# Designing a minibinder against a nitroreductase

A tryptophan on one of this nitroreductase's helices offers a binder its broad aromatic ring, with nonpolar side chains nearby and polar loops beyond. Our binder is a 64-residue miniprotein with two helices. All structures here, and all verdicts on whether binding rises, falls or holds, come from computation rather than experiment.

Target sequence: MTSVDDYLPSPSDWVRHQVEQIAETGTTASVDILGRPVVLVTMRGARTGAVRKVPLMRVERDGVYAAVASQGGRPDHPQWYHNLRAHPEVELQDGTDRFRAHARELGPEERAEWWPVCVAAFPPYAQYQEKTDRVIPVFLLERV

Starting binder: DDDDEDDEDEMEMFIQAFDAIKEEIRELRRRRRSGGVDEEIRRVLTFLRRLLSAFASFLRRRRQ

The two are predicted to dock like this:
Amino acid sequence: MTSVDDYLPSPSDWVRHQVEQIAETGTTASVDILGRPVVLVTMRGARTGAVRKVPLMRVERDGVYAAVASQGGRPDHPQWYHNLRAHPEVELQDGTDRFRAHARELGPEERAEWWPVCVAAFPPYAQYQEKTDRVIPVFLLERV
Amino acid sequence: DDDDEDDEDEMEMFIQAFDAIKEEIRELRRRRRSGGVDEEIRRVLTFLRRLLSAFASFLRRRRQ
């Protein structure tokens, strides 16, 4: 269920503004983090099922996207990690392209393949991994 | 759960934004030897001002 009536906007002015700007313009190209593109993932909360819209760093190779649950190197998973585990069917928006996708958490071998792609997209991910004993999870988001 | 952890997801966004600034400053230092970085510096300062304003608002909300 992806009803707009279930949507809970972020209380952060900055994140809420990003989501609103993407909605107003119809494109994620209207926002960025110092030239680094963002994708918008619409997911359901793990416990409540409420619709959440989460801007993430764009990591993409050959039409497949990666979501990096780095928490900036903090020791716990972000809440959206638990959301994707519980409700892996999401909507992804990249630019004007909106599509259904399925989130799949990578095992160690696939993660090793994708980690350099993630670091190339956002180099601080490597430093985040050094800060924590947690193996930072990576999901692939694949078009359904 | 997802009701309680919205602040932690937002904190992740702020951490990544500040680290993006750090990486851009590193790139600008490397490029400074070749010149032509004034517009890039202005862009970084504009982004930083917006980011600091949003972060201050976020911190006030967490304290209340």

In the starting model, the binder's first helix makes most of the contacts, while its second helix lays F47, L51 and A54 against that tryptophan, target W14. Each round mutates the best design so far, which we call the template.

## Round 1: R61→S

With R61→S, the predicted affinity stays about where it was. Binder R61, on the second helix, forms a salt bridge with target D13 and both touches and hydrogen-bonds to target P11. Serine keeps no lasting contact, so these interactions apparently add little, as is common for exposed charge pairs. The template is unchanged.

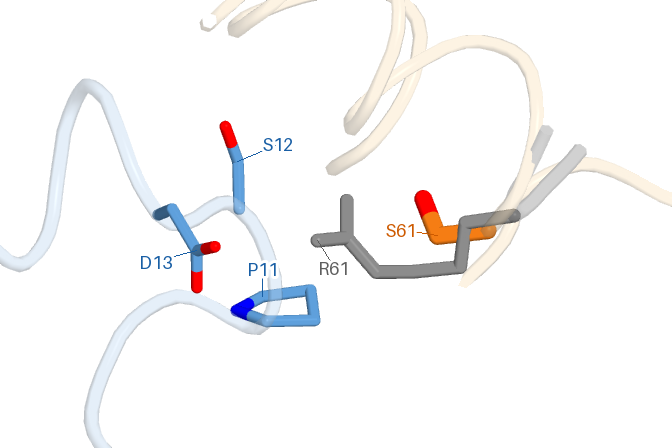
R61→S near target P11, S12 and D13, with the old side chain in gray, the new one in orange and the target's residues in blue. Dashes in these pictures mark polar contacts in a single prediction; the text follows the consensus of the predictions, so the two can differ.

## Round 2: D19→L and E23→M

The pair D19→L and E23→M is predicted to fall below the template. On the first helix, binder D19 rests against target P124 and Y128 and hydrogen-bonds to the tyrosine, while binder E23 touches target P123. The variant has no reliable modelled placement. Leucine cannot make the hydrogen bond, which may matter, but either mutation could be responsible. Neither is kept.

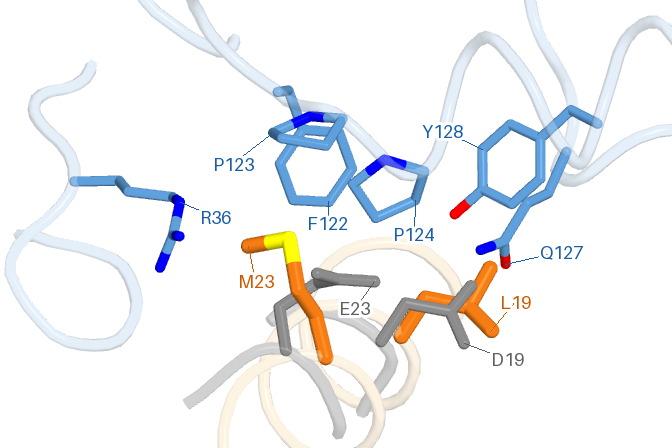
D19→L and E23→M beside target P123, P124 and Y128.

## Round 3: E10→L, Q16→L and R43→F

Together, E10→L, Q16→L and R43→F hardly alter the computed affinity. Binder position 10 gives up its hydrogen bonds to target S10 and S12. Binder L16 adds target I33 and Y128 to the F122 contact that glutamine had. Binder position 43, on the second helix, moves from grazing target L34 and G35 to touching target V4. The whole binder shifts, so gains and losses may cancel. We keep the template.

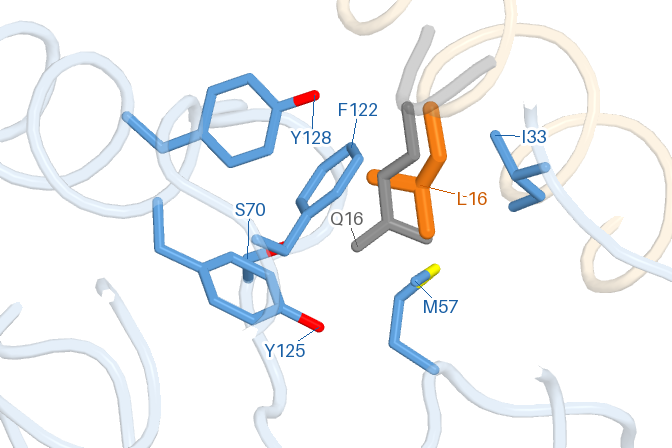
Q16→L among target I33, F122 and Y128.

## Round 4: A17→F

We expect A17→F to weaken binding. Binder A17, on the first helix, only brushes target I33, and with phenylalanine there the model cannot place the binder with confidence. A faint contact need not mean spare room, and the ring is probably too large. Alanine stays.

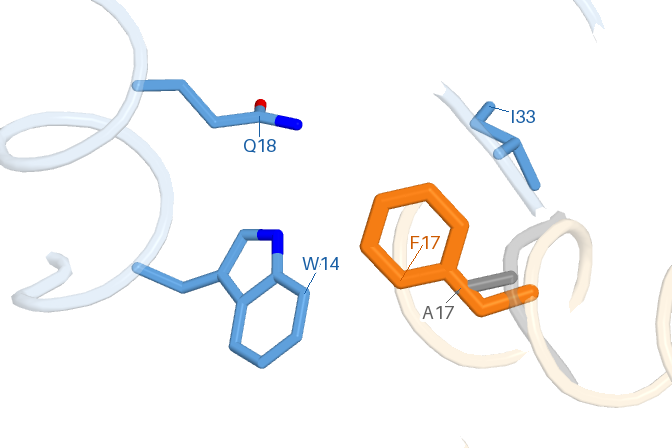
A17→F near target W14, Q18 and I33.

## Round 5: D1→K, E8→L and I21→P

With D1→K, E8→L and I21→P, the predicted affinity falls. In the template, the binder's terminal D1 just reaches target R47, its E8 pairs with target R74, and its I21 lies against target L34. No dependable bound structure emerges for the variant. Proline tends to break helices, making it a natural suspect in the middle of the first one, but its effect is not isolated. All three are dropped.

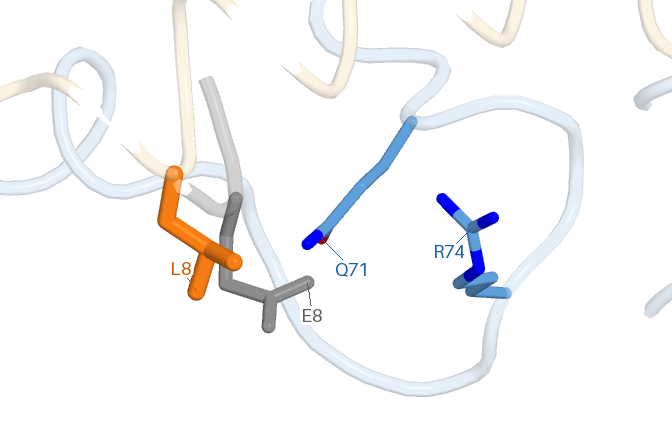
E8→L beside target Q71 and R74.

## Round 6: E12→K and R43→E

The computation puts E12→K with R43→E below the template. Binder E12, on the first helix, hydrogen-bonds to the backbone of target S70 and Q71 and to the side chains of target S70 and W80. Binder R43 makes only glancing contact. The variant's position is uncertain, but lysine cannot accept hydrogen bonds as a carboxylate does, so position 12 is the likelier cause. The template stands.

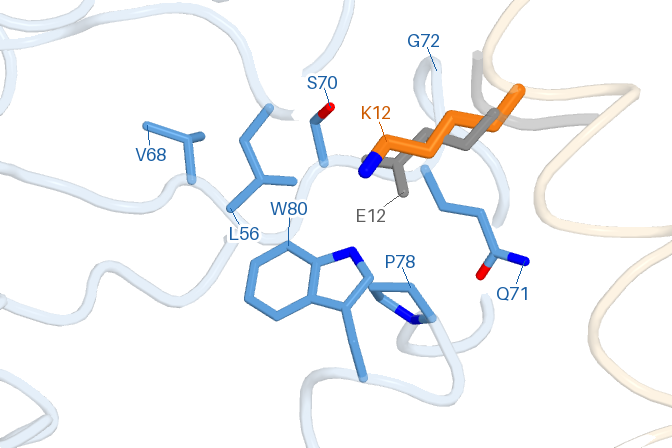
E12→K among target S70, Q71 and W80.

## Round 7: E24→K and R61→D

The charge reversals E24→K and R61→D leave the modelled affinity essentially the same. Binder position 24, on the first helix, skims target L34 with either charge. Aspartate at binder position 61, like serine before it, holds no stable contact, and the binder's N-terminal loop picks up contacts with target G45, A46 and Q79. Again R61 looks dispensable, and the template is unchanged.

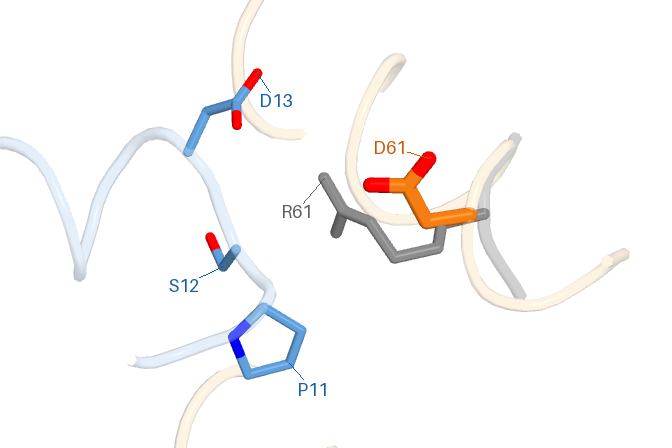
R61→D near target P11, S12 and D13.

## Round 8: M13→Y

M13→Y is expected to strengthen binding greatly. Binder M13, on the first helix, touches target V15 and P55. Tyrosine keeps both, extends to target W14, Q18 and I33, and hydrogen-bonds to Q18. Nearby, binder E12 gains contact with target P78, and binder Q16 a hydrogen bond to target S70.

This single mutation suggests that methionine underfills the pocket. Tyrosine offers a rigid ring for the nonpolar walls and a hydroxyl suited to the polar glutamine. The variant becomes the template.

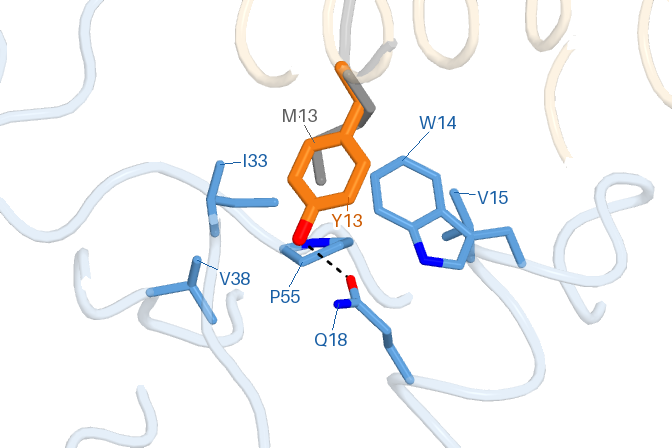
M13→Y among target W14, V15, Q18, I33 and P55.

## Round 9: E12→Q and Y13→Q

With E12→Q and Y13→Q, the predicted affinity drops sharply. Binder Q12 still touches target Q71 and bonds to target W80, but loses the hydrogen bonds to S70 and the loop backbone. Binder Q13 trades all the ring's contacts for a hydrogen bond to the backbone of target P55. Both losses are plausible causes, and we cannot divide the cost between them. Neither mutation is kept.

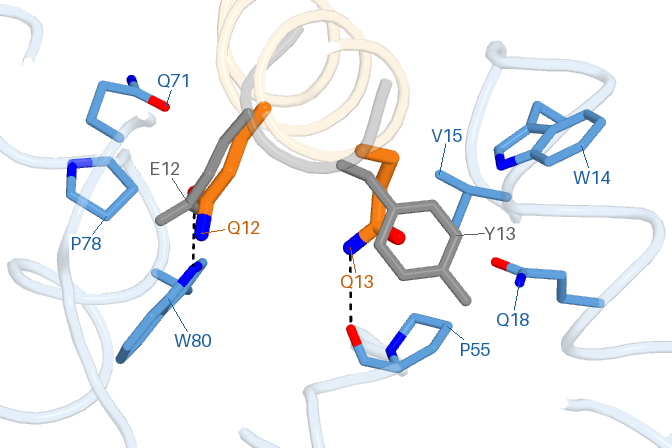
E12→Q and Y13→Q with target W14, Q18, P55, Q71 and W80.

## Round 10: M11→L and I21→V

M11→L with I21→V is predicted to place above the template. These first-helix residues keep their partners: binder position 11 lies against target R74, and binder position 21 against target L34. Binder E8 and I15 actually lose some contacts, so the contacts do not explain the gain. Both mutations are carried forward.

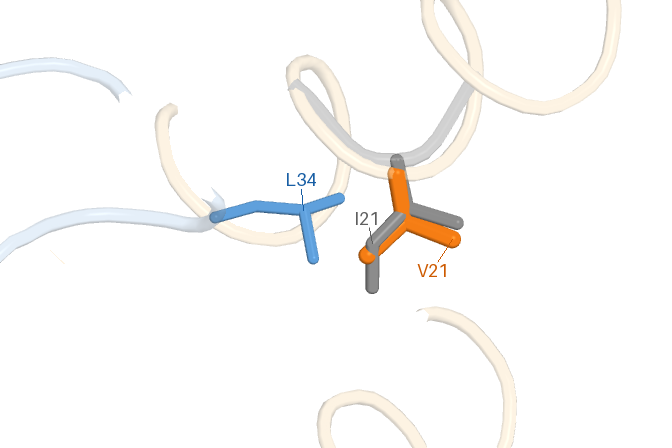
I21→V beside target L34.

## Round 11: Y13→M, F14→K and Q16→Y

Combining Y13→M, F14→K and Q16→Y greatly decreases the computed affinity. Methionine at binder position 13 loses target W14 and Q18. Binder F14 rests on target W14, whereas lysine bonds to the backbone of target S12 instead. Binder Y16 adds contacts with target M57 and Y125, evidently without making up the difference. Round 8 implicates the loss of Y13, though the other mutations may contribute. The template stands.

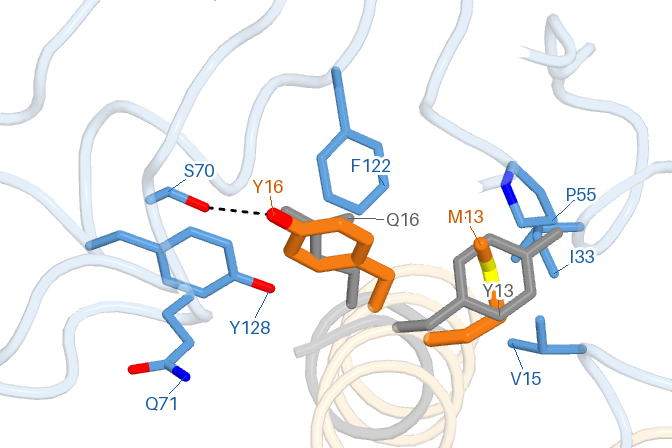
Y13→M and Q16→Y with target V15, I33, P55, S70, F122 and Y128.

## Round 12: D6→A, E8→S and E24→D

We expect D6→A, E8→S and E24→D together to strengthen binding. In the binder's N-terminal loop, A6 keeps contact with target P11 but loses the salt bridge to target R52. Binder S8 exchanges the salt bridge to target R74 for backbone-mediated hydrogen bonds with target Q71 and Q79. Binder D24 leaves target L34 and pairs with target R36.

Elsewhere, binder Y13 reaches target V38, and binder I15 meets target G72 and R74. Smaller side chains may let the helix seat more closely, though no one mutation can take the credit. All three enter the template.

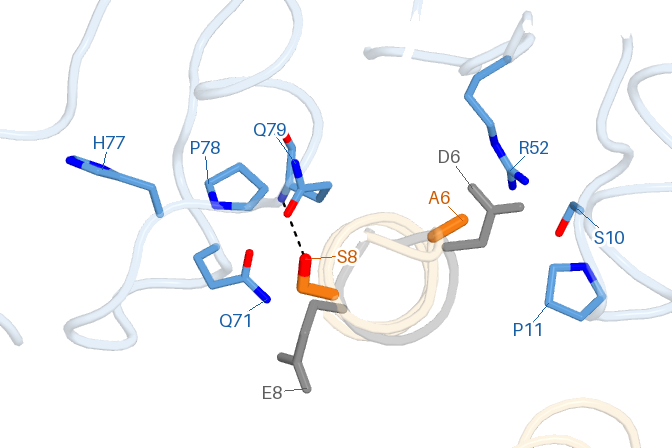
D6→A and E8→S near target P11, R52, Q71 and Q79.

## Round 13: F47→L

With F47→L, the predicted affinity falls steeply. Binder F47 reaches from the second helix to target I33 and L34, while leucine touches only L34. Binder E10 also loses several of its contacts around target S10, P11 and S12. The larger ring may both cover the nonpolar loop and steady the binder's orientation. Phenylalanine stays.

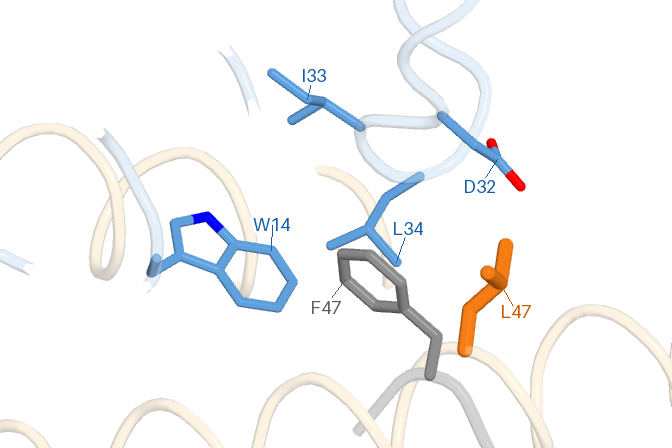
F47→L beside target W14, I33 and L34.

## Round 14: E12→M, Y13→F and I15→K

The set E12→M, Y13→F and I15→K is computed to lie far below the template. The variant cannot be placed reliably, so we reason from the old contacts. Methionine lacks the carboxylate of binder E12, phenylalanine lacks the hydroxyl that binder Y13 offers target Q18, and lysine at binder position 15 would put positive charge near target R74. Any of these could hurt, and none is kept.

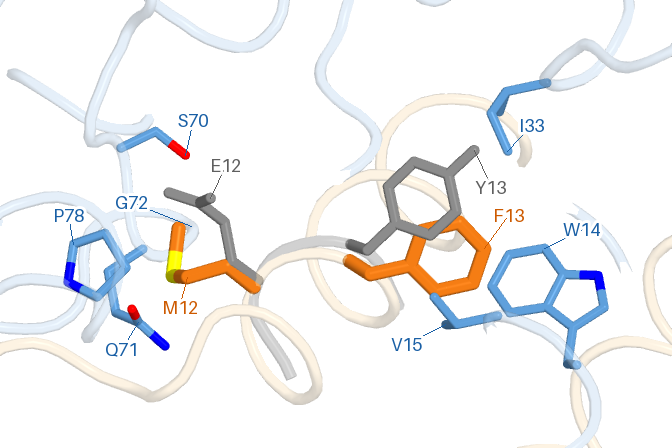
E12→M and Y13→F, with the variant laid onto the template's pose, near target W14, I33, S70 and Q71.

## Round 15: Q16→D

Q16→D makes little difference to the modelled affinity. Binder Q16 hydrogen-bonds to target S70 and lies against target F122 and Y128. Aspartate bonds to Y128 instead and touches target M57 and F122. One polar partner seems to substitute for another, and the template keeps glutamine.

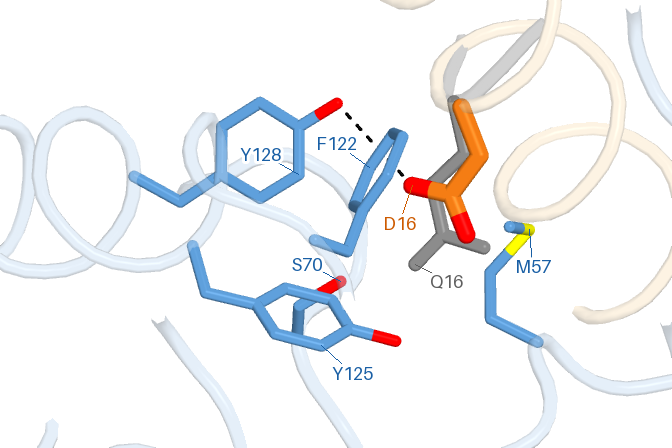
Q16→D among target M57, S70, F122 and Y128.

## Round 16: Q16→E

Q16→E is expected to leave binding about the same. Glutamate at binder position 16 preserves the contacts with target S70, F122 and Y128 and adds target M57. Its near-identical shape presumably fits the same space, with the charge neither helping nor hurting much. The template is unchanged.

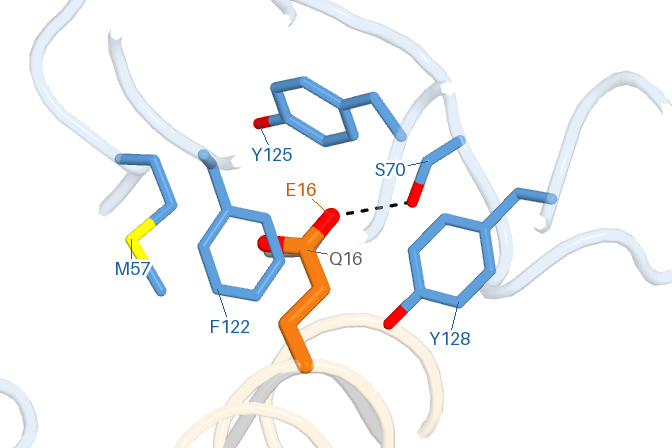
Q16→E among target M57, S70, F122 and Y128.

## Round 17: L11→D and D24→Q

With L11→D and D24→Q, the predicted affinity falls a long way, and the model finds no convincing placement. Binder L11 lies against target R74, and aspartate would lose that nonpolar surface despite its complementary charge. Glutamine cannot keep binder D24's salt bridge to target R36. The two effects are not separated, and both mutations are dropped.

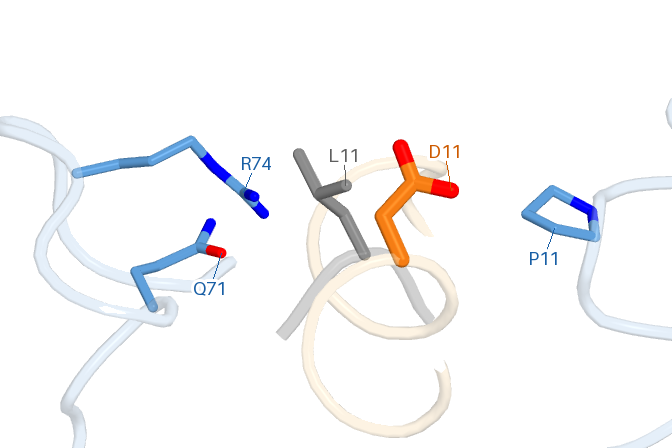
L11→D near target P11, Q71 and R74.

## What this target wants from a binder

The best design is the template from round 12, carrying D6→A, E8→S, M11→L, M13→Y, I21→V and E24→D. Its interface is modelled with confidence, and it is predicted to bind far better than the starting design.

Final binder: DDDDEADSDELEYFIQAFDAVKEDIRELRRRRRSGGVDEEIRRVLTFLRRLLSAFASFLRRRRQ

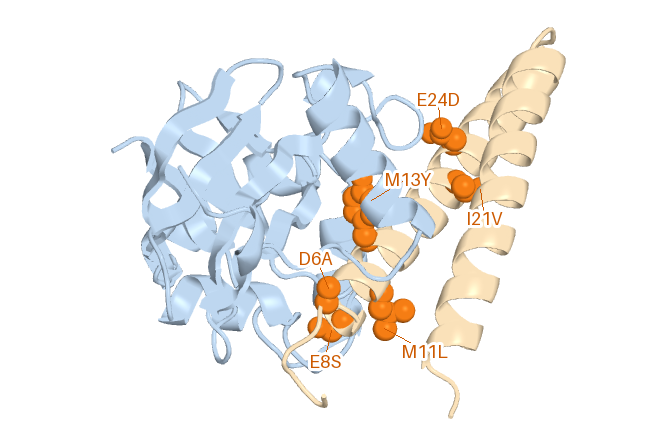
The final complex, with the target in pale blue, the binder in pale orange and the side chains that differ from the start as orange spheres.

The predictions most clearly favor two aromatic residues on the binder: tyrosine at 13, filling the pocket by target W14, I33 and P55 while bonding to Q18, and phenylalanine at 47, covering target I33 and L34. They also favor binder E12 for the hydrogen-bond donors around target S70, Q71 and W80, although every replacement there came with other mutations.

Similar grouped evidence supports a nonpolar residue at binder position 11, a ring at 14, valine at 21, small residues at 6 and 8, and aspartates at 19 and 24 facing target Y128 and R36. Binder position 16 accepts glutamine, glutamate or aspartate, and position 61 needs no particular charge.

The predictions argue against a bulky ring at binder position 17, smaller side chains at 13 or 47, and probably against losing the carboxylate at 12 or putting proline in the first helix. They favor a close fit at a few positions over simply adding salt bridges or hydrophobic bulk.